# Side chains at a nanobody's interface with a GIN domain

The target is a putative auto-transporter adhesin head GIN domain-containing protein from Spirosoma.

Target sequence: MGLNKTHDMQKHTSLGTLILLLVTLVKGYGQATETRPIQSFNGIKTDGLVQVHLQQGEKESLKLVVKGIGLKDIITSVENNVLTVKTEGDYNGEEINVYVTYRQLKSIAVDGASKLFGKSTIKSKTLAIATSGAGDAFLTVDVDDLQIAMTGAGNLTIGGRAKSEKIVTTGPINGSLNKSGLITAK

Starting nanobody, numbered sequentially rather than by an antibody scheme: QVQLQESGGGLVQPGGSLRLSCAASGSISSKNSMGWYRQTPGNQRELVATILPYGYTAYADSLKGRFTISRENAENTVYLQMNSLKPEDTAIYYCKYEVPGPRGDGYDYWGQGTQVTVSS

Nothing here is measured in the laboratory: all structures and binding effects are computed predictions.

## The central strands

Glu98, in the binder's CDR3, rests against target Lys166. How does the Glu98Met mutant compare with the starting design in predicted affinity?

It outperforms it and becomes the best design so far. Methionine keeps the Lys166 contact and also reaches target Val168. Elsewhere in the binder, Thr50 meets target Ala149, Pro100 loses target Asp145, and Lys96 no longer sits near the like charge of Lys166. A flexible, nonpolar side chain probably suits the valine and the lysine's hydrocarbon stem better than a carboxylate does.

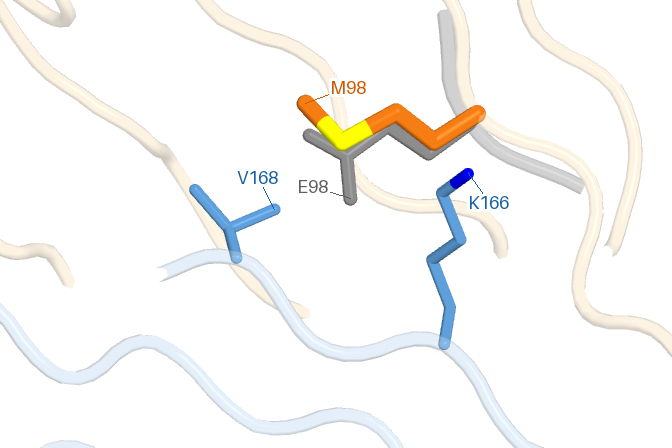
Glu98Met beside target Lys166 and Val168, with the old side chain gray, the new one orange and the target's residues blue. Only one of the repeated predictions is pictured each time, with dashes for its possible hydrogen bonds; the discussion ignores those that don't recur across predictions.

Ala58, in the binder's CDR2, only grazes target Ala149 and Thr151. Is binding better after Ala58Met, or not?

It is predicted to be far worse, so alanine stays. The mutant cannot be placed reliably on the target, which leaves no new contacts to read. There may simply be too little room for a long side chain.

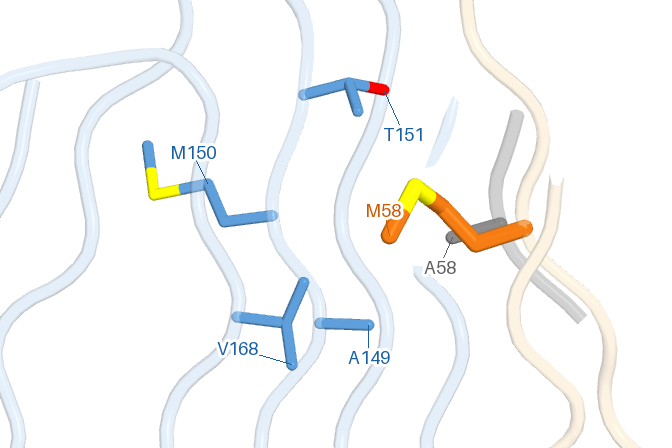
Ala58Met with target Ala149, Met150, Thr151 and Val168.

Binder Lys31, in CDR1, hydrogen-bonds to target Gln147 through its backbone. Would Lys31Leu help or hurt the interaction?

Neither, really, in the prediction, and lysine is kept. The hydrogen bond survives, and binder Pro100 regains target Asp145. Leucine offers the same backbone, which likely explains the indifference.

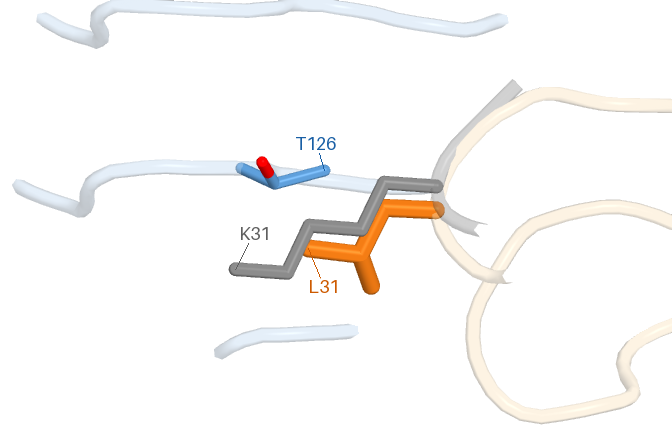
Lys31Leu near target Thr126.

## CDR3 and the strand around Glu165

The ring of binder Pro100 lies against target Gln147, Ser164, Glu165 and Lys166. Is there any binding penalty from Pro100Ser?

None is predicted, and no bonus either, so proline remains. Serine keeps Ser164 and Glu165, gives up Gln147 and Lys166, and hydrogen-bonds to target Asp145. The polar bond may roughly repay the lost packing.

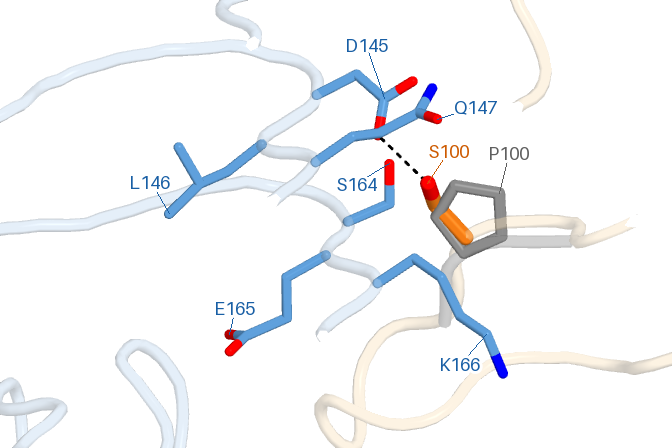
Pro100Ser among target Asp145, Gln147, Ser164, Glu165 and Lys166.

Binder Gly104, with no side chain, makes only glancing contact with target Glu165. Is Gly104Gln harmful or helpful to the complex?

It is computed to be helpful, and Gln104 joins Met98 in the best design so far. Glutamine lies along target Glu165 and Ile167 and hydrogen-bonds to the backbone of target Gly175. It seems to fill unused space, with a stem that can pack and an amide that finds a partner.

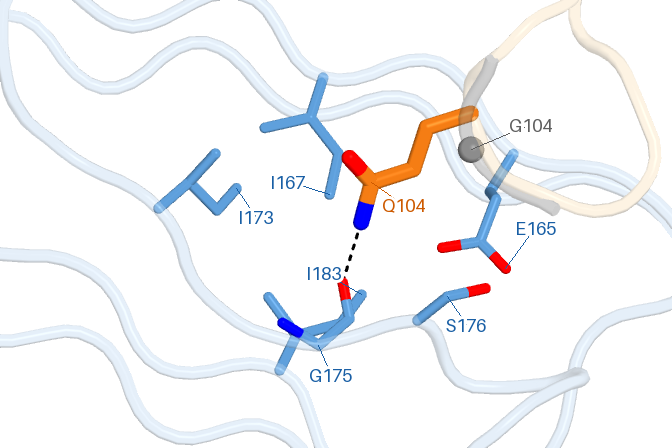
Gly104Gln with target Glu165, Ile167, Gly175 and Ser176.

Binder Val99 just brushes target Lys166. Does Val99Asp compromise binding?

Yes, predicted binding is badly compromised, and valine stays. Aspartate also only brushes the lysine, forming no salt bridge, while binder Gln104 loses its hydrogen bond to target Gly175. These contacts hardly explain so large a drop. Perhaps valine supports the shape of CDR3 in a way that a charged residue cannot.

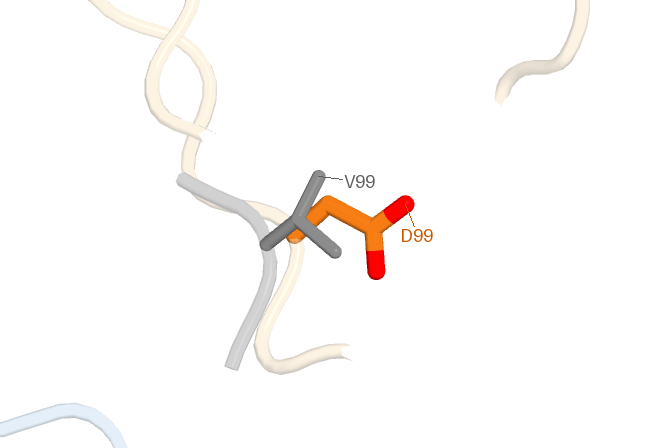
Val99Asp, with no target residue close enough to be drawn.

Binder Gly101 pairs with target Glu165, backbone to backbone. How does the Gly101Ala mutant compare with the best design so far?

Its predicted affinity matches it closely, and glycine is retained. The backbone hydrogen bond is preserved, and the added methyl group apparently neither obstructs it nor finds anything useful to touch.

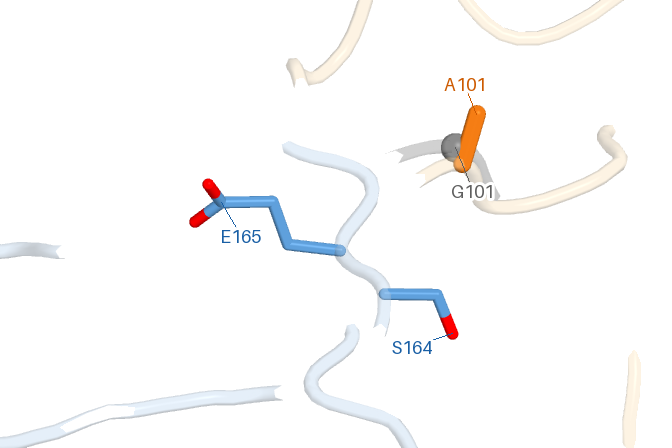
Gly101Ala beside target Ser164 and Glu165.

## CDR2 and CDR1 on the sheet

Binder Tyr56, in CDR2, sits against target Lys45, Val82, Ser107 and Ala109, and hydrogen-bonds to Ser107. Is binding better after Tyr56Phe, or not?

It is far better in the prediction, and Phe56 is carried forward with Met98 and Gln104. The hydrogen bond disappears, but the ring keeps its neighbors and adds target Ile44 and Ile108. Without the hydroxyl, it probably settles more snugly into this largely nonpolar patch. A hydrogen bond need not be a net gain, since polar groups must give up water to form it.

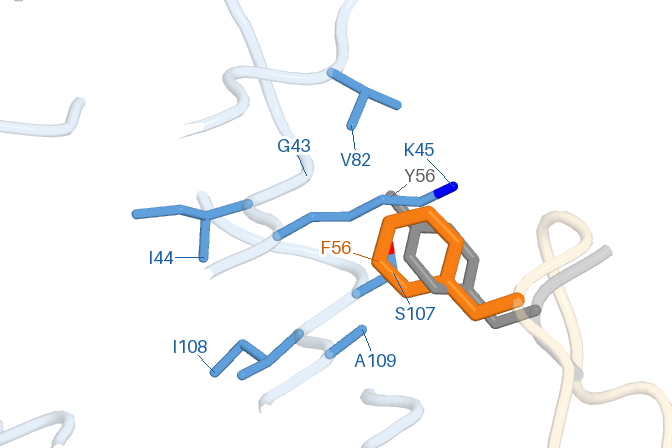
Tyr56Phe among target Ile44, Lys45, Val82, Ser107, Ile108 and Ala109.

Binder Ser33, in CDR1, hydrogen-bonds to target Gln147 through both backbone and side chain. Would Ser33Tyr help or hurt?

It is predicted to hurt a great deal, so serine stays. No dependable bound arrangement emerges for this mutant. A large, rigid ring may be more than the space against the target's strands can hold.

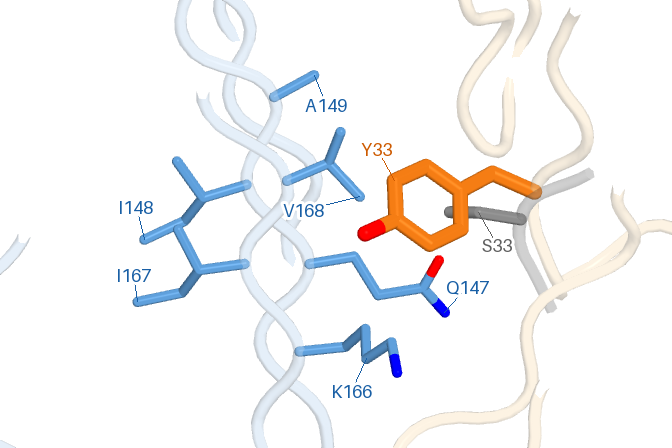
Ser33Tyr with target Gln147, Ala149, Lys166 and Val168.

Take the same serine, with the same bonds to target Gln147. Is there any binding penalty from Ser33Leu?

The prediction shows neither penalty nor bonus, and serine is again kept. Leucine retains the backbone bond and trades the side-chain bond for packing against target Gln147, Lys166 and Val168. Nearby, binder Leu52 gains target Ile148 but loses Ile129 and Gln147, and binder Thr50 loses target Ala149. The gains and losses seem to cancel. Since leucine is tolerated, tyrosine's problem is more likely its size or shape than the loss of serine's hydroxyl.

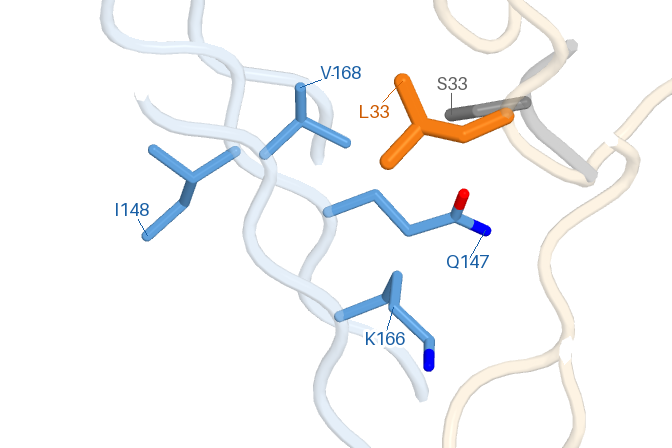
Ser33Leu with target Gln147, Ile148, Lys166 and Val168.

Binder Leu52, in CDR2, spreads across target Ala128, Ile129, Ala130, Gln147 and Ala149. Is Leu52Ala harmful or helpful to the complex?

It is modelled as very harmful, and leucine remains. The mutant's position on the target becomes uncertain. The target's alanines offer a low, nonpolar surface, and the binder probably has to supply the bulk that covers it, which a lone methyl group cannot do.

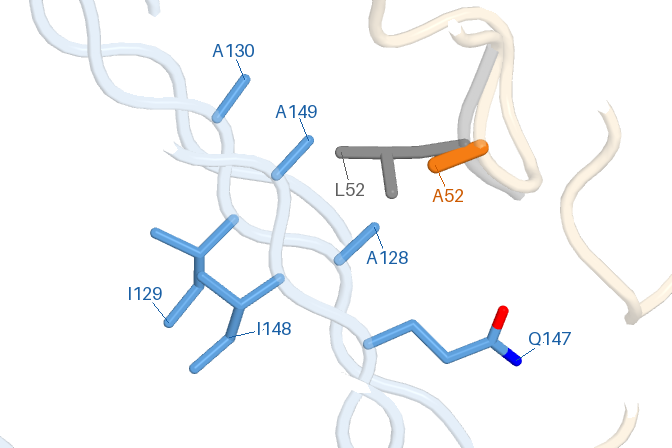
Leu52Ala, laid onto the earlier design's pose, with target Ala128, Ile129, Ala130, Gln147 and Ala149.

## Along CDR3 and across to CDR2

Binder Arg103, in CDR3, holds its positive charge near that of target Lys179. Does Arg103Pro compromise binding?

No, predicted binding is intact but no better, so arginine stays. Proline makes no lasting contact with the target, and binder Gln104 loses its hydrogen bond to target Gly175. Relief from repulsion may offset that loss, or both may matter little. Either way, losing this bond is unlikely to be the whole explanation for Val99Asp.

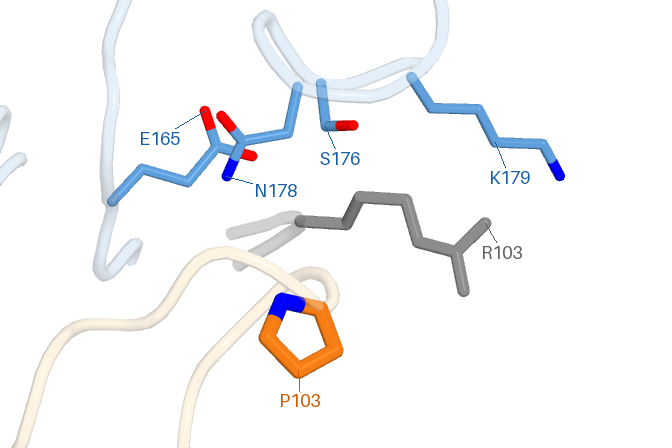
Arg103Pro near target Glu165, Ser176, Asn178 and Lys179.

With Gln104 and Phe56 now in place, binder Pro100 touches target Asp145 as well as Gln147, Ser164, Glu165 and Lys166. How does Pro100Ser compare with the best design so far in this setting?

The two are closely matched in predicted affinity, and proline is kept. Serine again hydrogen-bonds to Asp145 and rests against Ser164 and Glu165. The trade of packing for a polar bond appears even in both backgrounds.

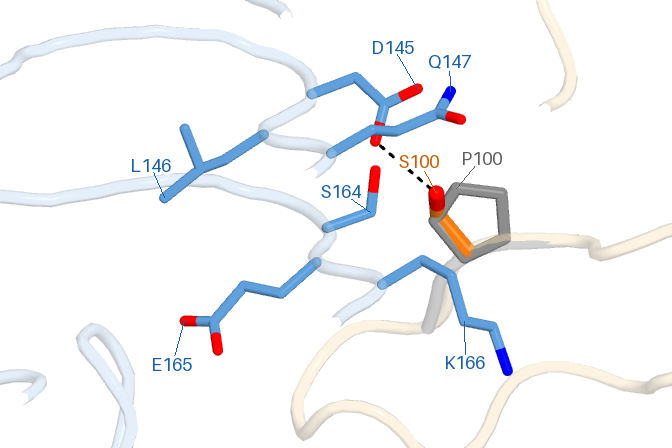
Pro100Ser with target Asp145, Gln147, Ser164, Glu165 and Lys166.

Binder Phe56 nestles among target Ile44, Lys45, Val82, Ser107, Ile108 and Ala109. Is binding better after Phe56Trp, or not?

It is predicted to be much worse, and phenylalanine stays. Tryptophan hydrogen-bonds to Ser107 and lacks the Ile44 and Ile108 contacts, just as tyrosine did. A new bond from binder Tyr54 to the backbone of target Thr126 does not make up the difference. Both larger rings carry a polar group, and both seem unable to seat as closely as phenylalanine.

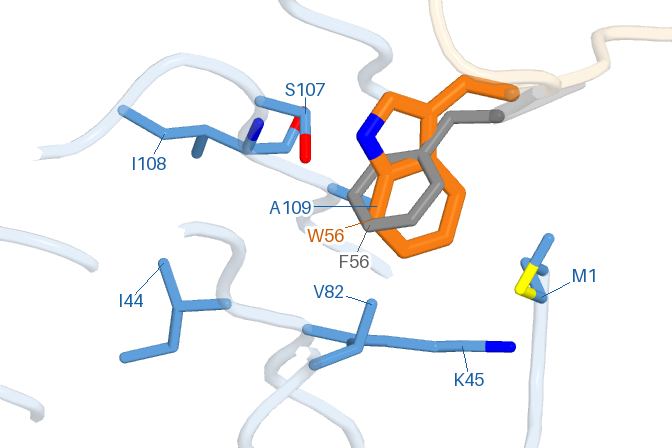
Phe56Trp among target Ile44, Lys45, Val82, Ser107, Ile108 and Ala109.

Next door, binder Thr57 has only a faint contact with target Ala130. Would Thr57Leu help or hurt the interaction?

In the prediction it hurts severely, so threonine is retained. Leucine's contact with Ala130 is just as faint. Binder Phe56 loses target Ile44, while binder Arg103 comes to lie against target Lys179. The contacts leave the size of the loss unexplained, though threonine, which favors strand conformations, may help position Phe56.

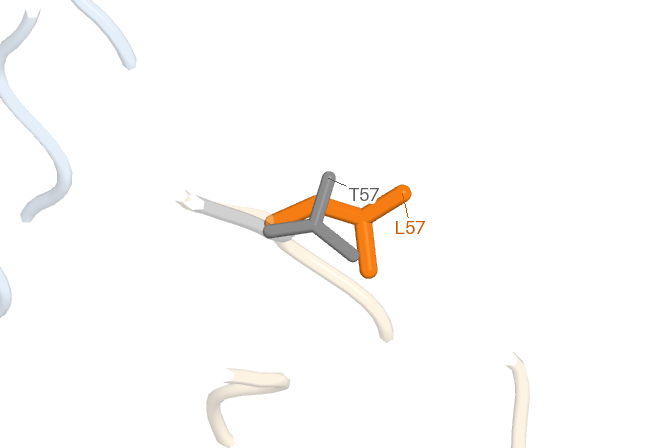
Thr57Leu, with no target residue near enough to be shown.

## The whole interface

The best design overall carries Tyr56Phe, Glu98Met and Gly104Gln. It is predicted to bind far better than the starting nanobody, and its interface is modelled with confidence.

Final sequence: QVQLQESGGGLVQPGGSLRLSCAASGSISSKNSMGWYRQTPGNQRELVATILPYGFTAYADSLKGRFTISRENAENTVYLQMNSLKPEDTAIYYCKYMVPGPRQDGYDYWGQGTQVTVSS

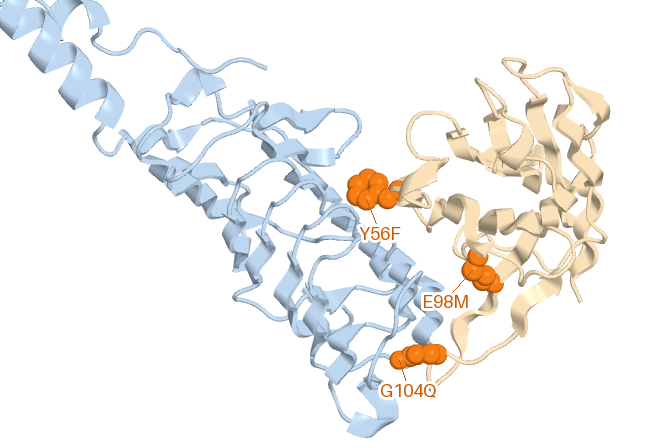
The whole final complex, with the target pale blue, the binder pale orange and the side chains that differ from the start as orange spheres.

So what does this target want from a binder? The predictions favor well-fitted nonpolar side chains on its strands. In CDR2, that means phenylalanine at position 56, against target Ile44, Val82 and Ile108, and leucine's bulk at 52, over target Ala128, Ala130 and Ala149. In CDR3, they favor methionine at 98, across target Lys166 and Val168, and glutamine at 104, reaching target Ile167 and Gly175.

Backbone hydrogen bonds from binder positions 31 and 33 to target Gln147, and from 101 to target Glu165, persist through the tolerated substitutions there. Positions 100 and 103 also accept the replacements tried, without predicted gain. Salt bridges from binder Lys64 to target Asp111 and from binder Asp108 to target Lys166 are present in the model, but their worth is untested.

The predictions argue against tyrosine or tryptophan at 56, shrinking Leu52 to alanine, and adding the bulk of tyrosine at 33 or methionine at 58. They also favor keeping Thr57 and Val99 over leucine and aspartate, respectively: a residue that scarcely meets the target can still be costly to change.